# A minibinder against a Spx/MgsR regulator: tracing the interface

A tyrosine sits near the end of the C-terminal loop of the target, a Spx/MgsR family transcriptional regulator from Eubacterium cellulosolvens. It shares that loop with acidic residues, and nearby helices add a tryptophan and a methionine to the site.

Target sequence, possibly a single domain: MVKVYCDSECSTCRKALNWLDENRIDYTVIDIRENHPDEWTLRRWRKKSGLPLQRFFNTSSRRYREMGLSKKLQGMSEKEMYKLLASDGMLVSRPLVVTDHSVLAGFREAEWMNGEFDYLS

Starting 91-residue minibinder: MDEEELRRLTARALEILLERFPEKRDVITAGVEEQYRIVRGAGEPEELRAVRARVISELAGEERREAFRAWREAFREIYRLHKRIRERRRR

Computed backbone of the complex, before any changes:
């Protein structure tokens, strides 16, 4: 099962969904604004992704800029980062692809070509 | 019966891929042969994904997108067979 957490108003999300369609990958869309991850979920997703936690922040968001997170994250512990991401879904990177075996954060075609979308997508 | 089906599907996948990417014969042939061995031996899905990723990484630029799509289409039935083989072994 391929779950894509995304924001319908996000152009990057639309590009990502078009990419999945062009590659004939079946998926279910979940609105990240209504279903943002809690701290426990973020910890699990980060582990499956193998990515640094910073990749889970939506750096293009207004909230990210207004909070000065590009600088503040440098002094923030990972525990604080998880709490911050869990507190505000607008700060969470989108799209996020969650499968049985992997998690992809943000649309990066090279990473998605190496991703596990279905059994062997 | 599974072995005969696997050989037939593998030969077909190779034909399809070489028709689309004739200048990449060596890379594609090696990758298809490795996929065959992994499927026949009921290897882990991650091994098959790694082979695909390696073949695609050796195809630079715009060919990577077409190769990704073509590989997935060529191996779709083989991946279904692989899933069935692994389920029968009950890991």
């Amino acid at each position: 099962m391929v779950k894509v957490y995304c924001d319908s108003e996000c152009s990057t999300c639309r590009k990502a969904l078009n990419w999945l369609d062009e590659n004939r990958i079946d998926y279910t869309v979940i609105d990240i604004r209504e279903n943002h991850p809690d701290e426990w979920t973020l910890r699990r997703w980060r582990k499956k992704s193998g990515l640094p936690l910073q990749r889970f922040f939506n750096t293009s968001s207004r909230r990210y800029r207004e909070m000065g997170l590009s600088k503040k994250l440098q002094g923030m512990s990972e525990k604080e980062m998880y709490k911050l991401l869990a507190s505000d879904g607008m700060l969470v990177s989108r799209p996020l692809v969650v499968t049985d075996h992997s998690v992809l954060a943000g649309f990066r075609e090279a990473e998605w070509m190496n991703g596990e979308f279905d059994y062997l997508s | 019966m599974d072995e005969e089906e696997l050989r037939r599907l593998t030969a077909r996948a190779l034909e399809i891929l070489l028709e689309r990417f004739p200048e990449k014969r060596d890379v594609i042939t090696a990758g298809v042969e490795e996929q065959y061995r992994i499927v026949r031996g009921a290897g882990e899905p991650e091994e098959l994904r790694a082979v695909r990723a390696r073949v695609i990484s050796e195809l630079a630029g715009e060919e990577r997108r077409e190769a990704f799509r073509a590989w997935r289409e060529a191996f779709r039935e083989i991946y279904r067979l692989h899933k069935r083989i692994r389920e029968r072994r009950r890991r």

All structures and binding effects here are model predictions, and experiments might show something different. Substitutions are always in the binder, and each variant is compared with the baseline, the best design up to that point. The first baseline is the starting design, which has no reliable placement on the target.

## Binder helix 4 and its surroundings

R64M and R69V replace two helix 4 arginines, whose contacts are unknown at this stage. In this variant, predicted recognition of the target is poorer than in the baseline. It too lacks a dependable pose, so there are no contacts to explain the loss.

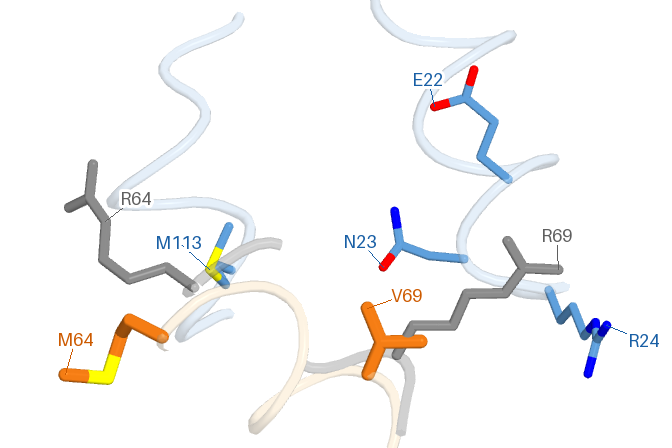
R64M and R69V with target Glu22, Asn23, Arg24 and Met113; in the close-ups, old side chains are gray, new ones orange and target residues blue. Here and below, any dashes link polar atoms that lie close in one sampled model; only those that persist from model to model count as bonds in the text.

A70E changes a helix 4 alanine, again with no known partners. Introducing it greatly increases predicted affinity, and the variant becomes the baseline. The binder now has a defined position, yet Glu70 makes no lasting contact with the target. The effect may be indirect, perhaps through charge pairing within this arginine-rich helix.

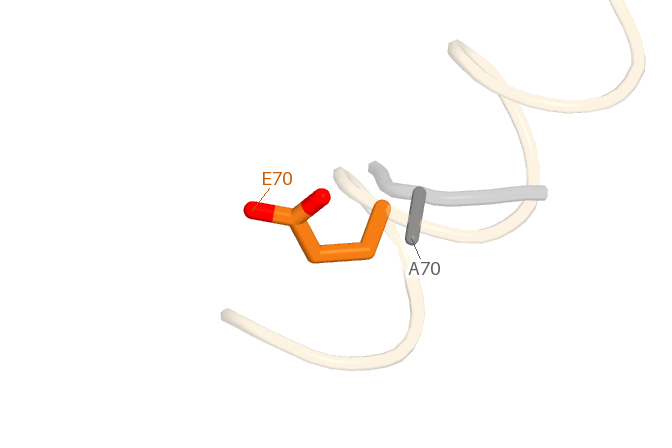
A70E, with no target residue near enough to draw.

R52A removes a helix 3 arginine that forms a salt bridge with target Asp118 and a hydrogen bond to the Met113 backbone. Alongside it, R69K changes a residue resting against target Glu22 and Asn23. The result is likely a far poorer binder than the baseline, and its placement becomes uncertain. Alanine can make neither of Arg52's polar bonds, a plausible cause, though the lysine may contribute.

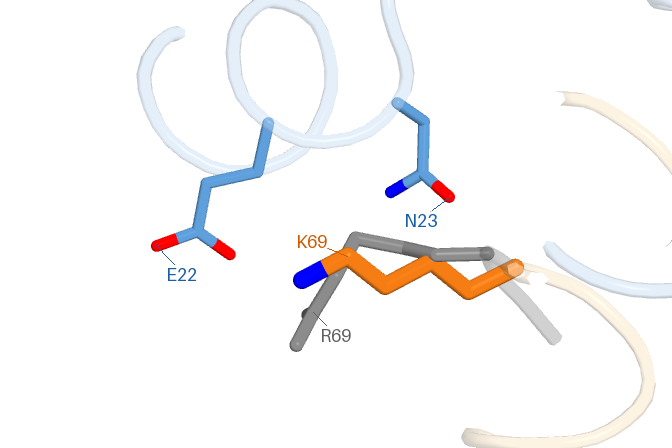
R69K with target Glu22 and Asn23.

R25A shortens a helix 2 residue with no persistent target contact, while F68Y adds a hydroxyl to the helix 4 ring that lies against target Trp19, Asn23 and Met113. This variant is expected to associate more readily than the baseline, and both substitutions carry forward. Tyr68 keeps the same partners, and Ala25 stays out of the interface. Tyrosine may suit a patch mixing hydrophobic side chains with an amide, but the contacts do not show which substitution helps.

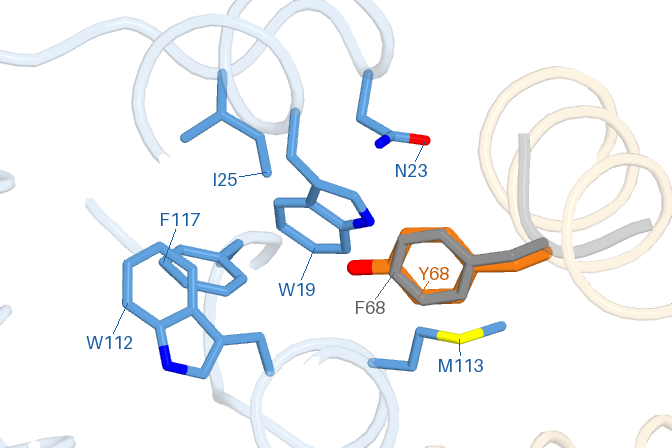
F68Y among target Trp19, Asn23, Ile25, Trp112, Met113 and Phe117.

## Between the target's helices and its acidic loop

R49V and R72D each replace an arginine. On helix 3, Arg49 lies along target Glu116, pairs with its charge and hydrogen-bonds to the Asn114 backbone. On helix 4, Arg72 contacts target Ile25, forms a salt bridge with Asp118 and hydrogen-bonds to the Asn23 backbone. When introduced together, the substitutions severely impair predicted binding. No trustworthy pose remains, probably because valine cannot pair with Glu116 and aspartate brings a like charge toward Asp118.

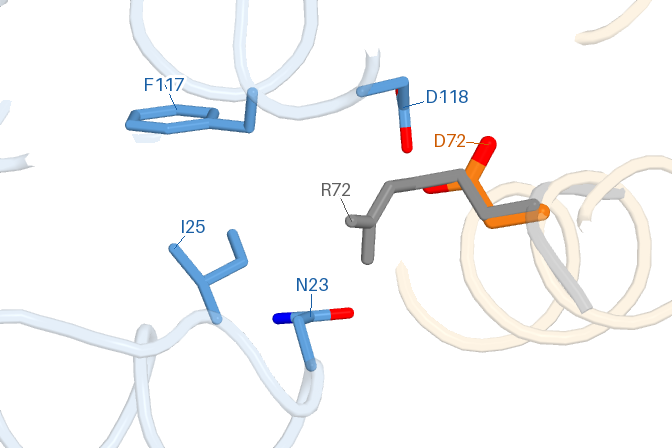
R72D, overlaid on the earlier design's pose, with target Asn23, Ile25, Phe117 and Asp118.

P45W enlarges a helix 3 proline that sits against target Tyr119, and R72H replaces the arginine linking target Asn23 and Asp118. Judged against the baseline, the pair confers greatly diminished binding in the model, which can no longer place the binder. Histidine is shorter than arginine and mostly neutral, and tryptophan may be too bulky for the proline's spot.

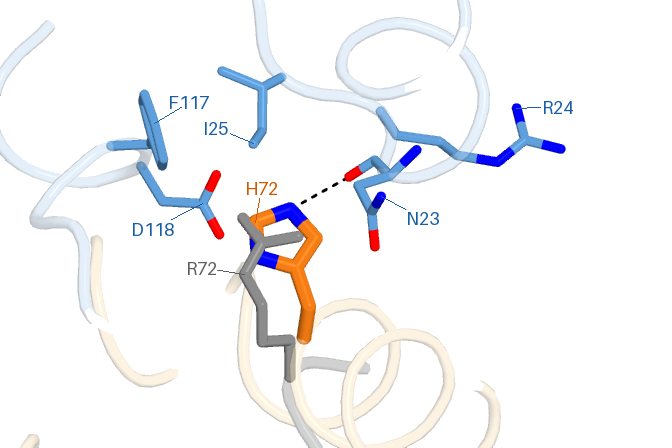
R72H with target Asn23, Arg24, Ile25, Phe117 and Asp118.

R64L alters a helix 4 arginine that only grazes target Met113. In this variant, computed recognition is poorer than in the baseline. Leu64 does settle against Met113, but binder Arg49 and Arg52 lose their salt bridges to Glu116 and Asp118. Arg49 instead reaches target His101 and the Tyr119 backbone, and Arg52 the Gly115 backbone. The added hydrophobic contact apparently fails to make up for the lost charge pairs.

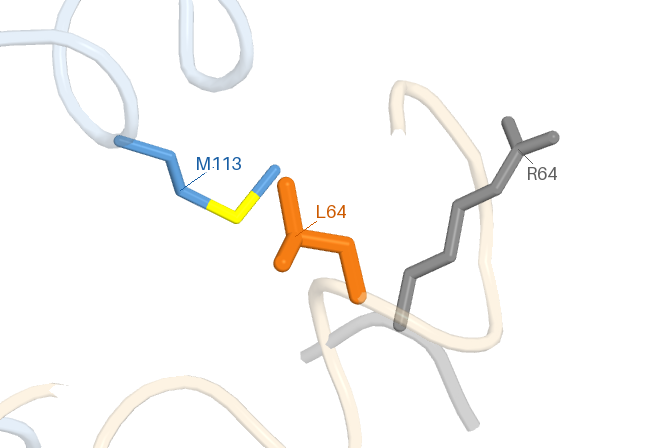
R64L with target Met113.

Y68W enlarges the ring against target Trp19, Asn23 and Met113, and R72K swaps the arginine at target Asp118 for another cation. Introducing both sharply decreases predicted affinity and leaves the pose unresolved. Lysine keeps the charge but lacks the broad guanidinium group that can bond in several directions. The larger ring could also crowd its patch.

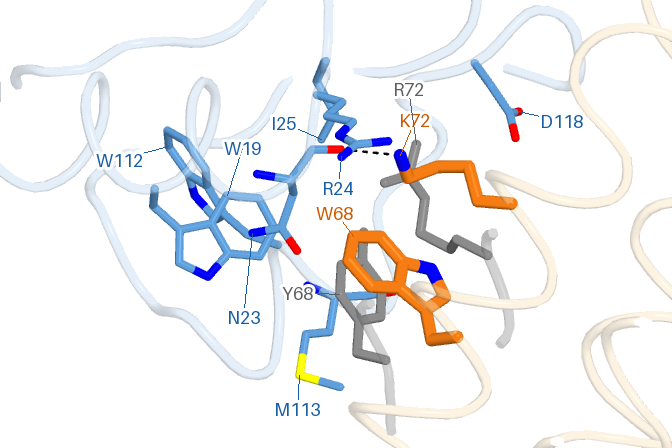
Y68W and R72K with target Trp19, Asn23, Arg24, Ile25, Trp112, Met113 and Asp118.

R49L and R72Q put neutral residues in place of the arginines paired with target Glu116 and Asp118. This is likely a much poorer binder than the baseline, with no dependable pose. Leucine offers packing and glutamine offers hydrogen bonds, but neither forms a salt bridge, which may be what the acidic loop requires.

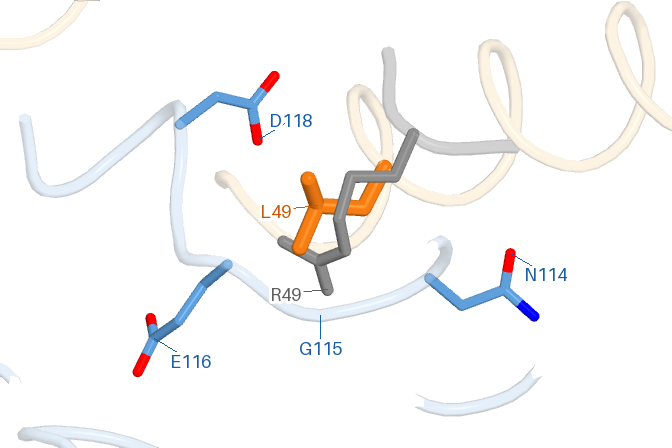
R49L with target Asn114, Gly115, Glu116 and Asp118.

## Helix 3 and the binder's edge at Glu22 and Asn23

A50R lengthens a helix 3 alanine that has no regular partner on the target. The variant is predicted to associate far less readily than the baseline. Arg50 finds no partner either, so contacts do not explain the drop. A large cation here might disturb the binder's own packing or the neighboring Arg49.

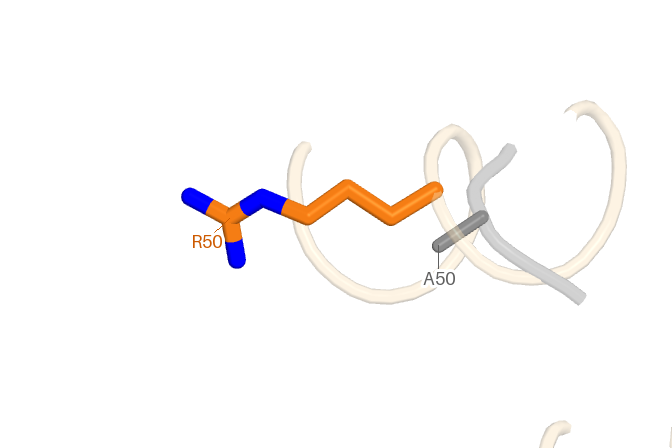
A50R, with no target residue within drawing range.

P45L replaces the proline against target Tyr119, and R69Y replaces an arginine that now just brushes target Glu22 and Asn23. When introduced into the baseline, they strongly impair modelled binding, and the complex loses its defined arrangement. Either the leucine or a rigid ring at this polar edge could be responsible.

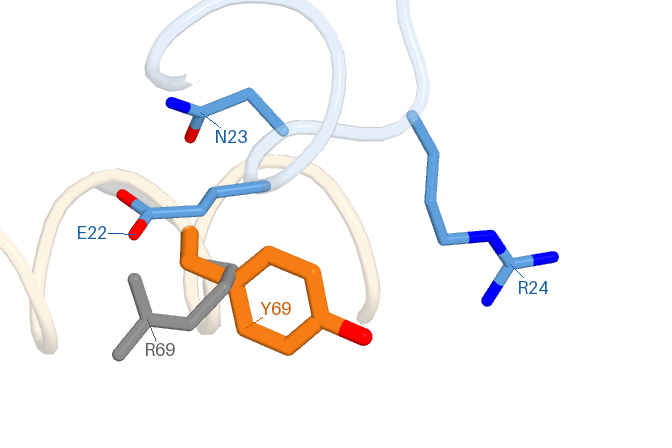
R69Y with target Glu22, Asn23 and Arg24.

R49Q and R72M again replace the partners of target Glu116 and Asp118. Judged against the baseline, they confer much weaker predicted binding, with no credible placement. The polar and hydrophobic replacements have traded places relative to R49L with R72Q, to no benefit. The shared loss of charge is the simplest explanation.

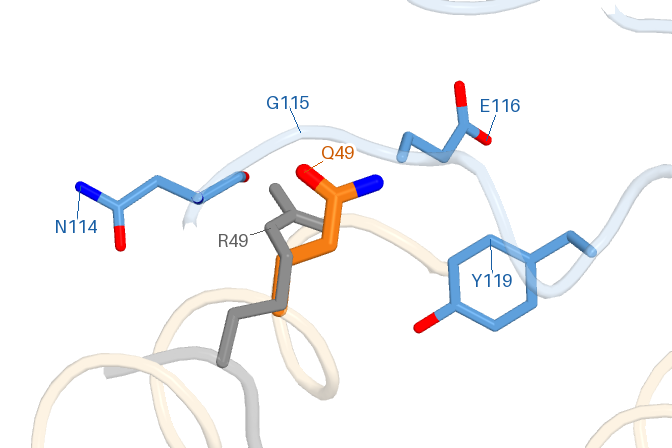
R49Q with target Asn114, Gly115, Glu116 and Tyr119.

R69H and R72H alter both the light contact with target Glu22 and Asn23 and the salt bridge to Asp118. In this variant, expected recognition is far poorer than in the baseline, and the pose is again uncertain. Histidine probably lacks the reach and charge to stand in for Arg72, although the substitution at 69 may add to the loss.

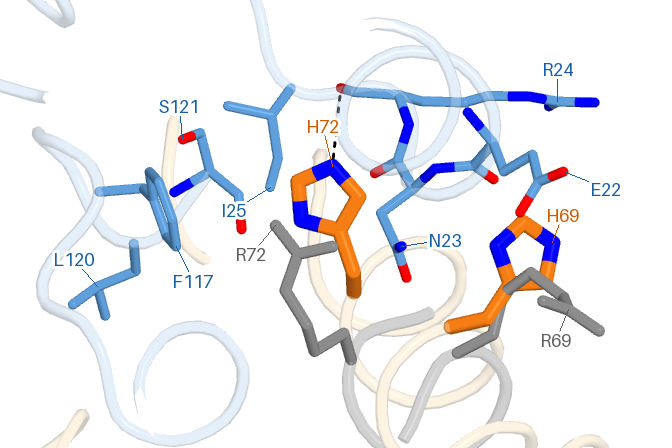
R69H and R72H with target Glu22, Asn23, Arg24, Ile25, Phe117, Leu120 and Ser121.

## The face toward Tyr119 and Met113

P45L alone tests the proline that lies against target Tyr119. Introducing it decreases predicted affinity, though less than when paired with R69Y, suggesting that the tyrosine carried its own cost. Leu45 still contacts Tyr119 and binder Arg72 gains a hydrogen bond to the target's Phe117 backbone, but the salt bridge from Arg49 to Glu116 disappears. Compact, rigid proline may help hold helix 3 where that bridge can form.

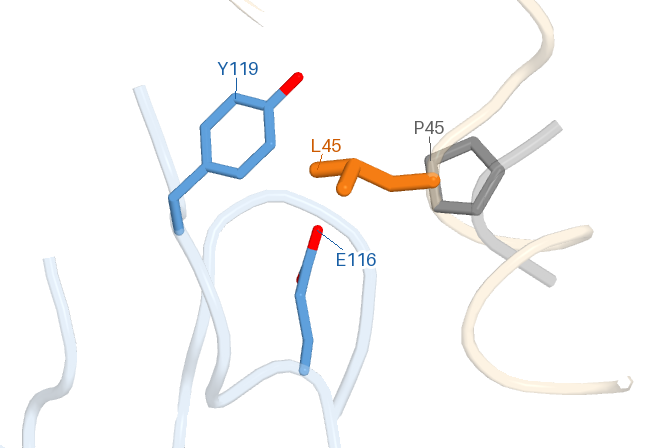
P45L with target Glu116 and Tyr119.

L48M and A53M put methionines on helix 3, where Leu48 rests on target Tyr119 and Ala53 only skims target Asn114. The result is likely a better binder than the baseline, and both substitutions are kept. Met48 has only slight contact with Tyr119, while Met53 lies against target Met113. A flexible hydrophobic chain reaching that methionine is a reasonable source of the gain, but neither substitution is tested alone.

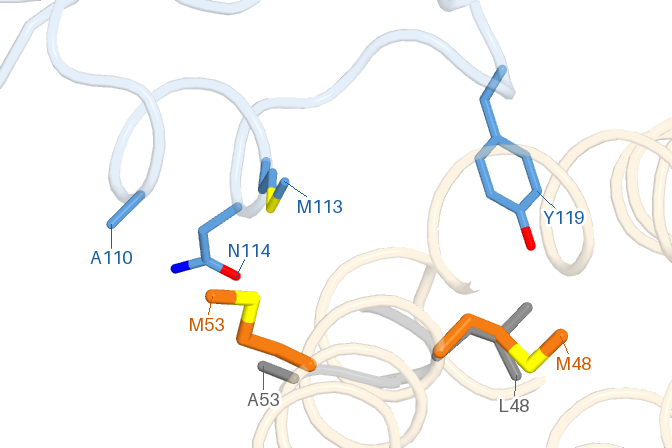
L48M and A53M with target Ala110, Met113, Asn114 and Tyr119.

P45L and Y68F replace the proline at target Tyr119 and remove the hydroxyl from the ring at target Trp19, Asn23 and Met113. This variant is computed to associate much less readily than the baseline. Both positions keep their partners, but binder Arg49 loses its packing and salt bridge with Glu116, and Arg72 its packing against Asp118. New contacts from binder Arg52 to the Met113 backbone and from Lys83 to Tyr119 evidently do not compensate. The drop exceeds that of P45L alone, hinting that the hydroxyl matters, although the baselines differ.

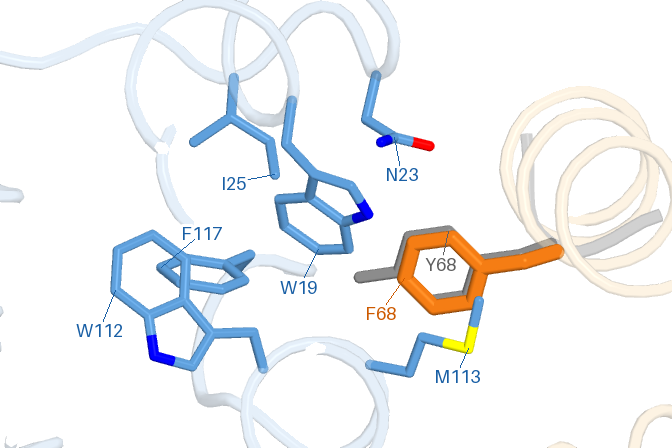
Y68F among target Trp19, Asn23, Ile25, Trp112, Met113 and Phe117.

## What the predictions favor

The best design carries R25A, L48M, A53M, F68Y and A70E. It has a well-defined modelled interface and is predicted to bind far better than the starting design.

Its sequence: MDEEELRRLTARALEILLERFPEKADVITAGVEEQYRIVRGAGEPEEMRAVRMRVISELAGEERREAYREWREAFREIYRLHKRIRERRRR

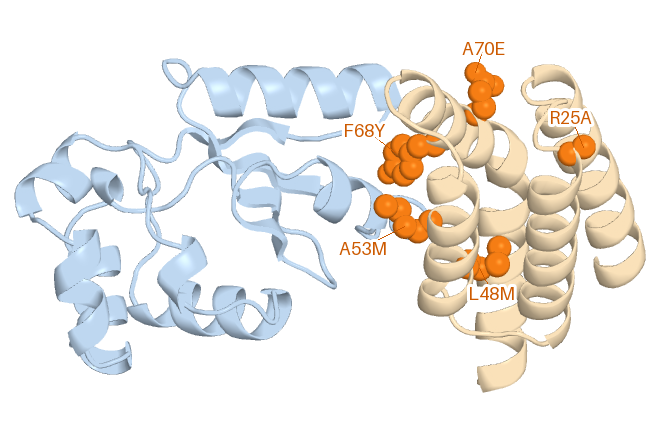
The whole final complex, with the target pale blue, the binder pale orange and side chains that differ from the start as orange spheres.

The predictions favor arginines facing the target's acidic loop: binder Arg49 at Glu116, and Arg52 and Arg72 at Asp118. Arg49 and Arg72 also bond to the target backbone. Every variant replacing any of these three fares far worse, even with lysine at 72, though each carries two substitutions. Further salt bridges join binder Arg65 to target Glu109 and binder Glu73 to target Arg24.

Around target Met113, the favored side chains are a methionine at binder position 53 and a tyrosine at 68, whose ring also meets Trp19 and Asn23. Binder Arg69 rests on Asn23 as well. Target Tyr119 is best met by proline at 45, supported by binder Tyr79 and a hydrogen bond from His82. Away from direct contact, the models prefer glutamate at 70 and alanine at 50.

They argue against larger residues at 45, arginine at 50, and hydrophobic additions such as leucine at 64 that come at the expense of salt bridges to the acidic loop.